The surface this nanobody covered, on a putative secreted protein from Cryobacterium, was a stretch of strands bordered by loops and a short, glycine-rich helical turn. It mixed exposed leucines, a proline and a tryptophan with charged side chains.

The target sequence was: MVIVTHRVLDNPISGAVVDLPVGDTLEIRLNQIGGAGYLWKVADEPVNVHLDEDRLDHVAGAMPGAAAGRILTFRAVSDGTGRLRLALVRPWEDAPIEQVEVEVNVTA

The starting nanobody was: QVQLQESGGGLVQAGGSLRLSCAASGNISSIYYMGWYRQAPGKEREFVAAIILGVYTHYADSVKGRFTISRDNAKNTVYLQMNSLKPEDTAVYYCASNVNKYWGQGTQVTVSS

The predicted pose of the binder on its target:
């Protein structure tokens, strides 16, 4: 029997640490300022994880641009420690307004 | 995965109009950003216009008032209406999605004087 688990981080602060077995998933939920053009980008995806899903977090009745969040789902793919970096940025600009680093420790 | 395909490019005289299309396929439920960029020979790729969350629009200063980005929700297609075209608008126009993760192959726009 193979048990696959799912970890959830809600608006993590930089420096968060997550331990995952290979095959497990990490979901990161993030607020963003979509109406002003600020969207989360995966700035550094370490080799021990893979981004499997990237979608909007729909909130019924929410004002446009203020509460349209993001849901990023990473799968642990290999043993090791990696630093996942996310940046809140306008796609046509280089400088982010916020960055988050999550340490992901994957065990076989 | 998202695949993007541009169309609608061509040759047009200055002052004319063209409408570019960017059709999205694949995992289209994940699309929250679509943008247009352009690259002229010998120049870096530059931002033209973007539509965010299907409704919020942003434009480069050089195209404001002349270009309009819009989305057809039923067809997962984004349009760039280009009016009052100038020779300096000549470029390969690229469609991009999701913080520039996915790109189309480009469509040539040539504006003759």
């Amino acid at each position: 029997m193979v048990i696959v688990t799912h970890r959830v981080l809600d608006n993590p602060i930089s420096g968060a640490v997550v331990d995952l077995p290979v095959g497990d998933t990490l979901e990161i939920r993030l607020n963003q300022i979509g109406g002003a053009g600020y969207l989360w980008k995966v700035a550094d995806e370490p080799v021990n994880v893979h981004l499997d899903e990237d979608r909007l977090d729909h909130v019924a009745g929410a004002m446009p641009g203020a509460a349209a969040g993001r849901i990023l789902t990473f799968r642990a793919v290999s043993d090791g420690t990696g630093r996942l970096r996310l940046a809140l940025v306008r796609p046509w600009e280089d400088a982010p307004i916020e960055q988050v680093e999550v340490e992901v420790n994957v065990t076989a | 995965q998202v695949q993007l395909q541009e169309s609608g490019g061509g040759l047009v005289q200055a002052g004319g109009s063209l409408r570019l299309s960017c059709a999205a396929s694949g995992n289209i439920s994940s699309i929250y950003y679509m943008g247009w960029y352009r690259q002229a020979p010998g120049k870096e790729r530059e931002f033209v216009a973007a539509i965010i969350l299907g409704v919020y629009t942003h434009y480069a200063d050089s195209v404001k008032g002349r270009f309009t980005i819009s989305r057809d929700n039923a067809k997962n297609t984004v349009y760039l209406q280009m009016n009052s075209l100038k020779p300096e608008d000549t470029a390969v126009y690229y469609c991009a999605s999701n913080v520039n993760k996915y790109w189309g192959q480009g469509t040539q726009v040539t504006v003759s004087s």

Residues are numbered sequentially along each chain, not by an antibody scheme. All structures and binding effects here came from computation, not experiment.

Modeling suggested that the binder gained affinity when tyrosine 32 was changed to valine and lysine 101 to arginine. In CDR1, Val32 gave up the tyrosine's hydrogen bonds to the target's Asp54 and Arg70 but still rested against Leu56 and Arg70, while the binder's Asn98 picked up a bond to Asp54. In CDR3, where lysine had only grazed the target's Leu51, Arg101 lay against it and formed a salt bridge with Glu45. Neither mutation could take sole credit, and both were kept.

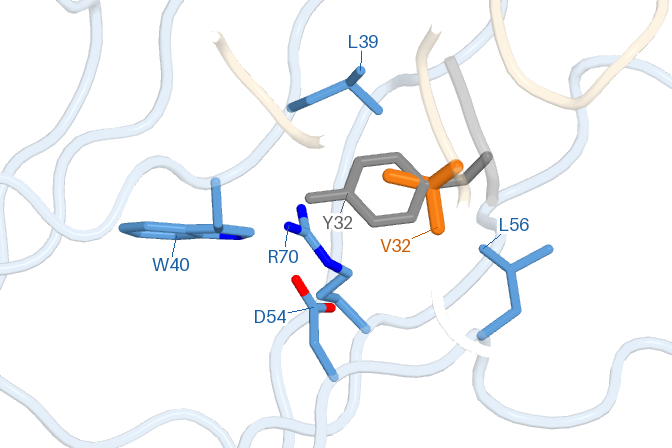
Tyrosine 32 to valine near the target's Leu39, Asp54, Leu56 and Arg70, with the old side chain gray, the new one orange and target residues blue. In every panel, a dashed line is a polar contact in that particular model; the text counts only contacts that most of the models share.

The next candidate, with asparagine 27 to histidine and histidine 58 to phenylalanine, was a stronger predicted hit than the best design so far. Position 27 in CDR1 barely reached the target either way. In CDR2, Phe58 traded a hydrogen bond to the target's Trp92 for broader contact across Ala36, Gly37 and Trp92. Such small residues leave room for a flat ring to lie close to the backbone. Both mutations carried forward.

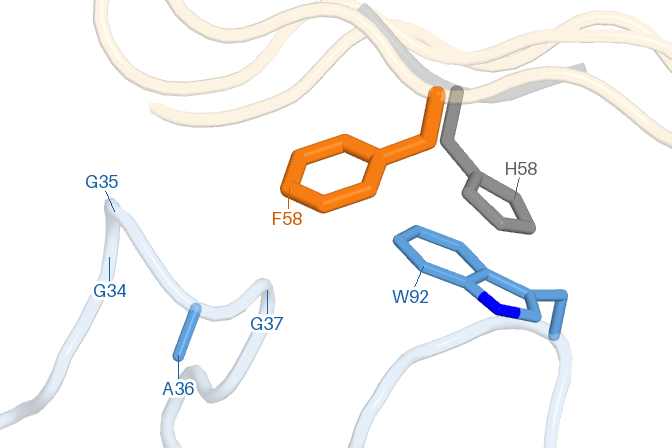
Histidine 58 to phenylalanine beside the target's Gly35, Ala36, Gly37 and Trp92.

Adding leucine 53 to phenylalanine, also in CDR2, improved predicted binding. Leucine had touched the target's Gly34 and Leu56, and the ring extended that to Leu39, Pro64 and Ala68, probably filling this nonpolar patch more completely. This candidate became the best design so far.

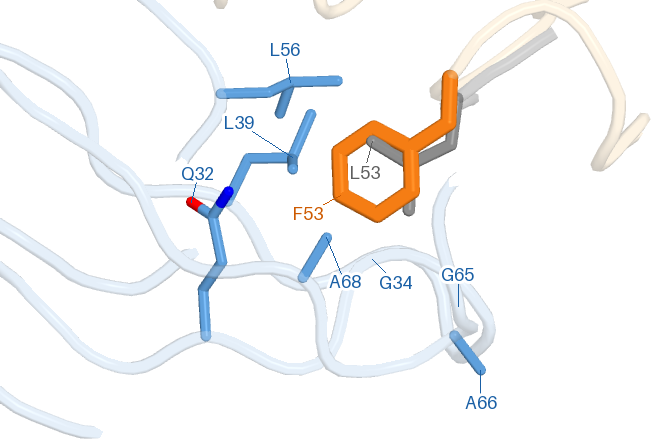
Leucine 53 to phenylalanine among the target's Gly34, Leu39, Leu56 and Ala68.

The computed effect of reverting histidine 27 to asparagine and arginine 101 to lysine was detrimental. In the best design so far, His27 had come to hydrogen-bond with the target's Glu53 and the backbone of Asp52, whereas asparagine made no lasting contact. Lysine kept the positive charge but lost the Glu45 salt bridge, perhaps for want of arginine's reach. The binder's Ser30 also let go of the target's Asp54 to Leu56 strand.

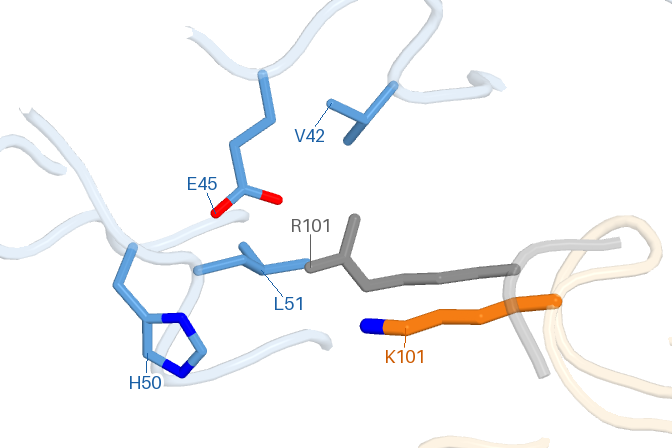
Arginine 101 to lysine near the target's Val42, Glu45 and Leu51.

Valine 99 to aspartate with arginine 101 to glutamate yielded a much looser binder in the model. Val99, in CDR3, had nestled against the target's Leu39, Lys41 and Pro91, and aspartate retained only Lys41. Glu101 made no stable contact, as might be expected of an acid replacing the partner of the target's Glu45.

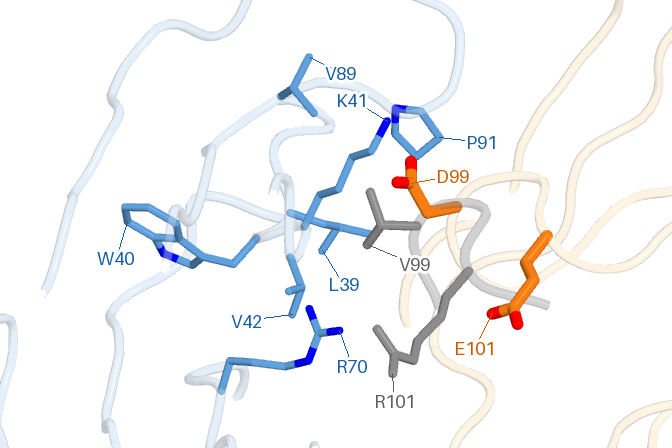
Valine 99 to aspartate and arginine 101 to glutamate, with the target's Leu39, Lys41, Val42 and Pro91.

Modeling suggested a large loss of affinity upon changing phenylalanine 53 to glutamine and arginine 101 to isoleucine. Gln53 hydrogen-bonded to the target's Gln32 but, of the ring's nonpolar partners, kept only Leu56. Ile101 could not form a salt bridge and did not hold on to the target's Leu51 either.

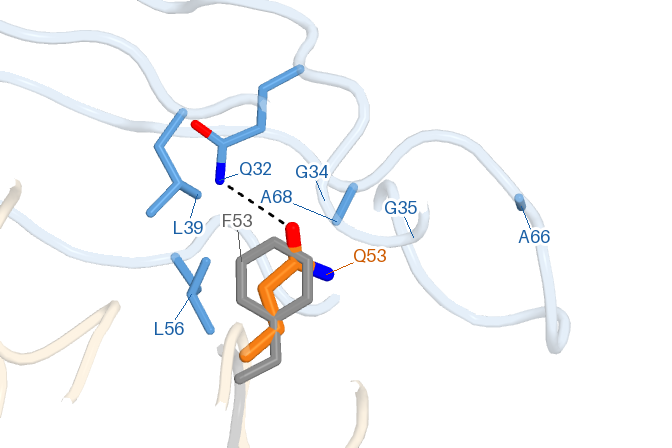
Phenylalanine 53 to glutamine near the target's Gln32, Leu39, Leu56 and Ala68.

The candidate reverting phenylalanine 58 to histidine was a weaker predicted hit than the best design so far. The hydrogen bond to the target's Trp92 returned, but contact with Ala36 and Gly37 vanished, and the binder's Tyr33 slipped off Trp92. Made alone, this mutation showed that phenylalanine mattered in its own right, apparently because its coverage was worth more than the bond.

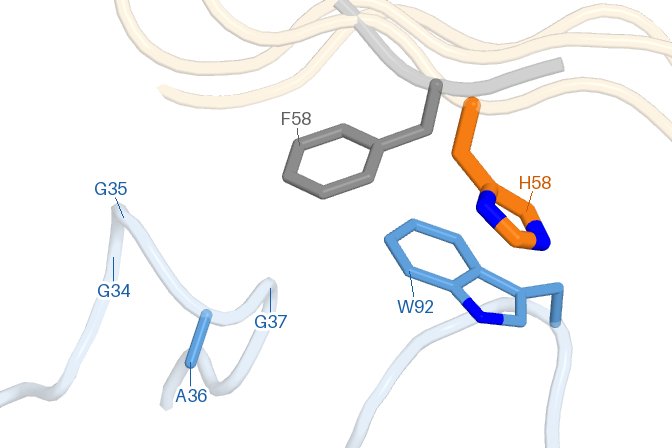
Phenylalanine 58 to histidine beside the target's Ala36, Gly37 and Trp92.

When the binder took on tyrosine 33 to arginine and alanine 50 to tyrosine, predicted binding fell sharply. Tyr33, in CDR1, had spanned the target's Leu39, Pro91 and Trp92. Arginine kept Leu39 and formed a salt bridge with Asp54, but brought its charge close to the target's Arg70. Tyr50, in CDR2, touched Pro91 as well as alanine's partner Trp92. Repulsion or crowding may have outweighed these gains.

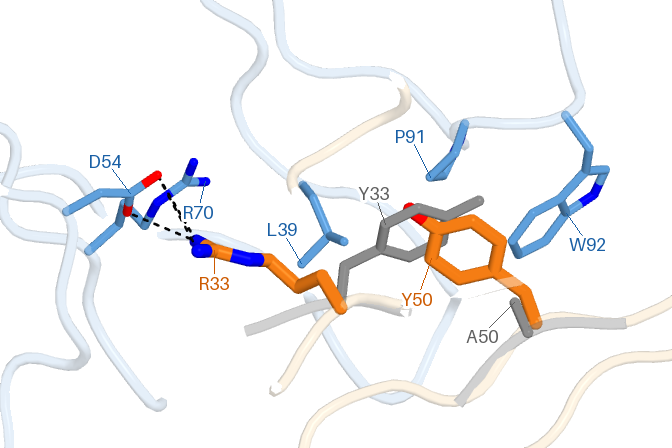
Tyrosine 33 to arginine and alanine 50 to tyrosine, with the target's Leu39, Asp54, Arg70, Pro91 and Trp92.

The modeled effect of tyrosine 33 to tryptophan with tyrosine 56 to glutamate was strongly detrimental. Despite its size, Trp33 kept the target's Leu39 and Pro91 but missed Trp92, which the binder's Ile52 also lost. In CDR2, Glu56 still touched the target's Gly35 but gave up the tyrosine's contact with Ala66, including a hydrogen bond to its backbone.

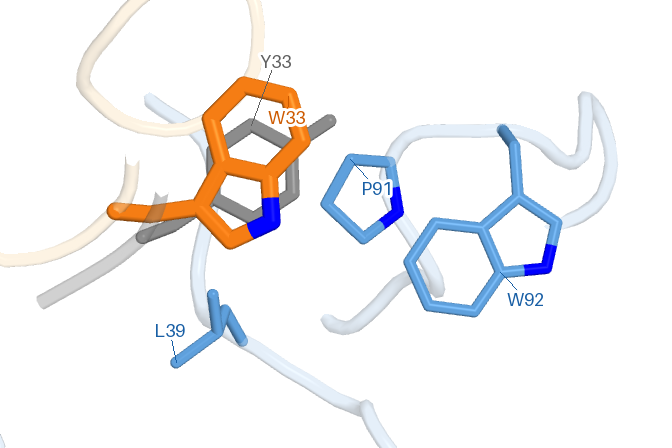
Tyrosine 33 to tryptophan beside the target's Leu39, Pro91 and Trp92.

Serine 29 to asparagine with valine 99 to glutamate gave a looser predicted binder. Ser29, in CDR1, had hydrogen-bonded to the target's Glu53 and the Asp54 backbone, while asparagine found no steady partner. Glu99 preserved valine's contacts and added a salt bridge to the target's Arg70, but sat near the like-charged Asp54, which may have offset the benefit.

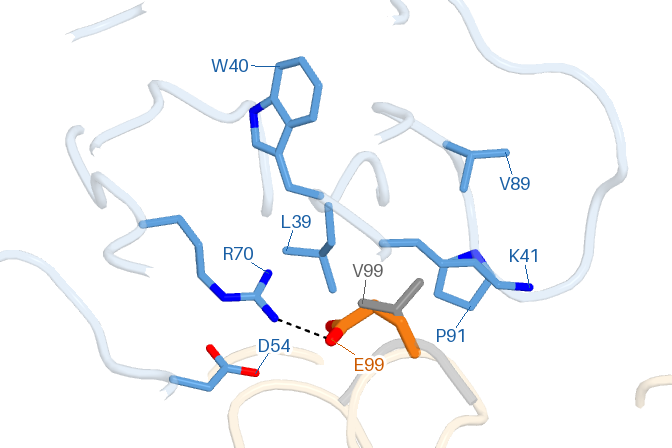
Valine 99 to glutamate among the target's Leu39, Lys41, Asp54, Arg70 and Pro91.

Modeling suggested that the binder lost considerable affinity with isoleucine 52 to histidine and phenylalanine 58 to isoleucine. Ile52, in CDR2, had bridged the target's Gly34, Gly37, Leu39 and Trp92, and the more polar histidine touched only Gly34. Ile58 reached only Trp92, hinting that a nonpolar side chain without the ring's shape was not enough there.

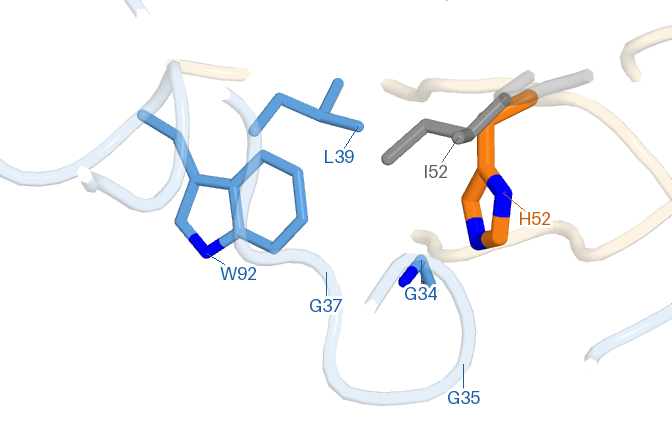
Isoleucine 52 to histidine near the target's Gly34, Gly37, Leu39 and Trp92.

With phenylalanine 53 to glycine and valine 99 to leucine, the candidate was a far weaker predicted hit. Lacking a side chain, Gly53 merely brushed the target's Leu56. Leu99 touched the same target residues as valine, so the missing ring was the likelier cause, though the mutations were not separated.

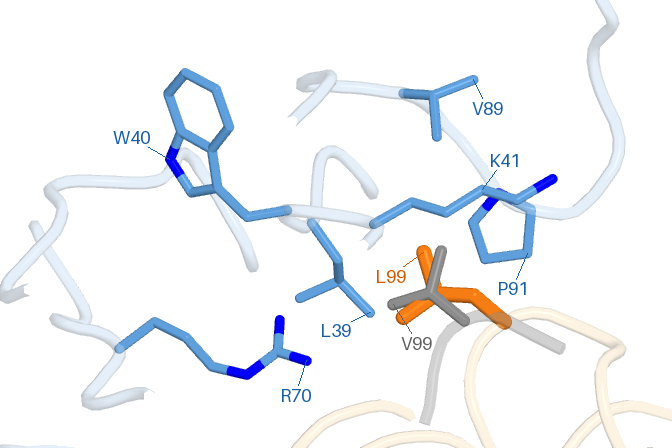
Valine 99 to leucine beside the target's Leu39, Lys41 and Pro91.

Taking on tyrosine 33 to isoleucine and phenylalanine 53 to tyrosine brought a predicted loss of binding. Ile33 held the target's Leu39 and Pro91 but not Trp92. Tyr53 hydrogen-bonded to Gln32 and touched Gly65 while losing Pro64 and Ala68, so the added hydroxyl may have shifted the ring within its patch.

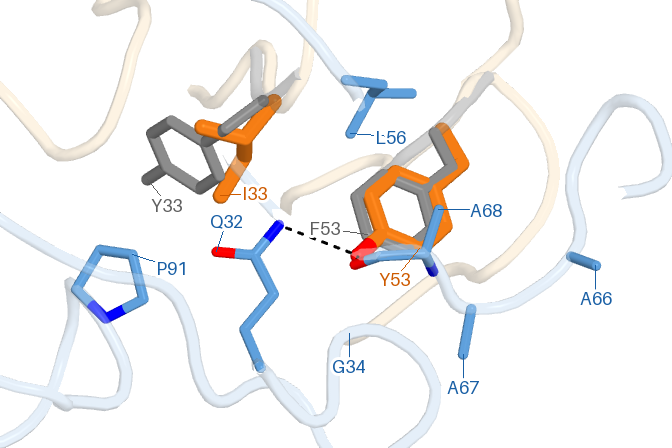
Phenylalanine 53 to tyrosine and tyrosine 33 to isoleucine, with the target's Gln32, Gly34, Leu56, Ala68 and Pro91.

The computed effect of serine 29 to aspartate with phenylalanine 58 to tyrosine was unfavorable. Asp29 kept the bond to the target's Asp54 backbone but lost the one to Glu53, a fellow acid. Tyr58 stayed on Trp92 and hydrogen-bonded to the backbone of Gly35 and Gly37, but no longer lay snugly on Ala36 and Gly37.

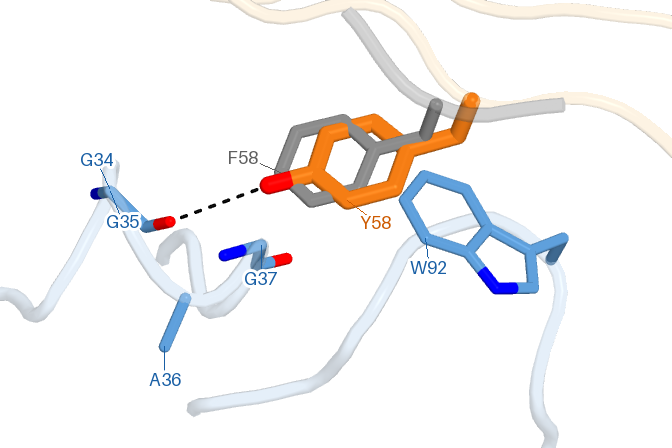
Phenylalanine 58 to tyrosine beside the target's Gly35, Ala36, Gly37 and Trp92.

Phenylalanine 58 to asparagine with arginine 101 to phenylalanine yielded a much looser binder in the model. The small, polar Asn58 retained only the target's Trp92. Phe101 found nonpolar company in Val42 and Leu51 but forfeited the Glu45 salt bridge. As in several earlier candidates, the binder's His27 and Ser30 lost bonds to the target's backbone, a distant effect that the local contacts did not explain.

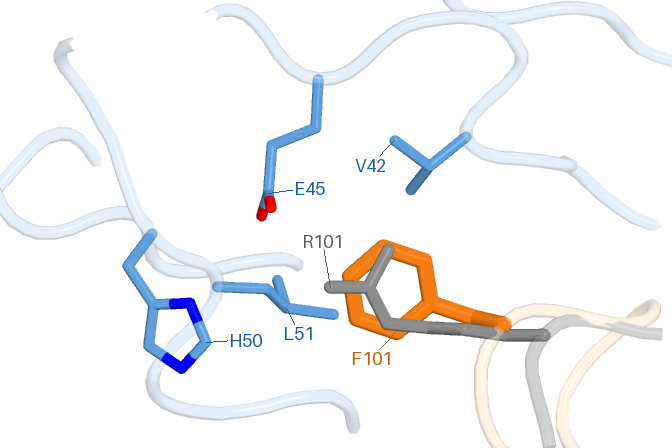
Arginine 101 to phenylalanine near the target's Val42, Glu45 and Leu51.

Modeling suggested that valine 99 to serine cost the binder affinity. Serine stayed against the target's Lys41 and gained a hydrogen bond to the Trp40 backbone, but lost Leu39 and Pro91. With no other mutation present, this suggested that the new bond could not replace valine's nonpolar contact.

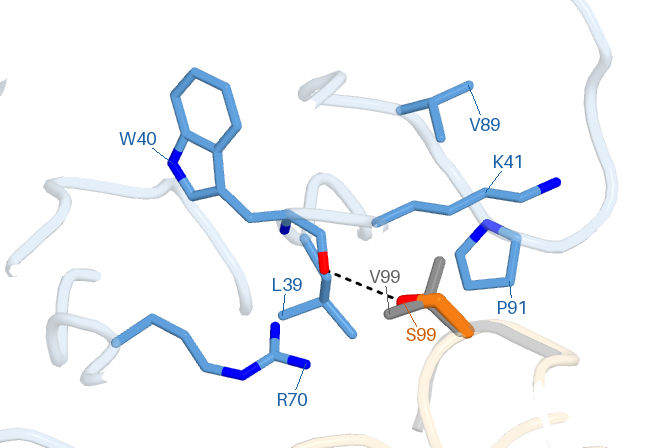
Valine 99 to serine near the target's Leu39, Trp40, Lys41 and Pro91.

The best design overall was the third candidate, carrying His27, Val32, Phe53, Phe58 and Arg101. It was predicted to bind far better than the starting nanobody, with a confidently modeled interface.

Its sequence was: QVQLQESGGGLVQAGGSLRLSCAASGHISSIVYMGWYRQAPGKEREFVAAIIFGVYTFYADSVKGRFTISRDNAKNTVYLQMNSLKPEDTAVYYCASNVNRYWGQGTQVTVSS

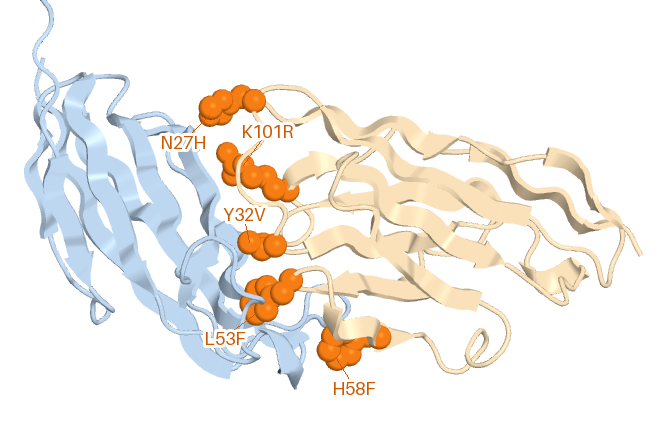
The final complex, with the target pale blue, the binder pale orange and the side chains that differ from the start as orange spheres.

The predictions favored a binder that covered the target's Leu39, Pro91, Trp92 and glycine-rich turn with well-fitted nonpolar side chains. The clearest evidence, from single mutations, was for phenylalanine at binder positions 53 and 58 and valine at 99. The binder's Tyr33, Ile52 and Tyr56 completed that cover, with the framework's Tyr37 and Phe47 also against Trp92.

Around this core, the models favored specific polar partners: His27, Ser29 and Ser30 along the target's Asp52 to Leu56 strand, with a compact Val32 beside them, and Arg101 reaching the target's Glu45. Support for these was less direct, coming from paired mutations or contacts alone. The predictions argued against trading nonpolar contact for a new hydrogen bond, giving up the arginine at 101, or placing charges at 33 or 99, near the target's opposed Asp54 and Arg70, where attracting one could mean repelling the other.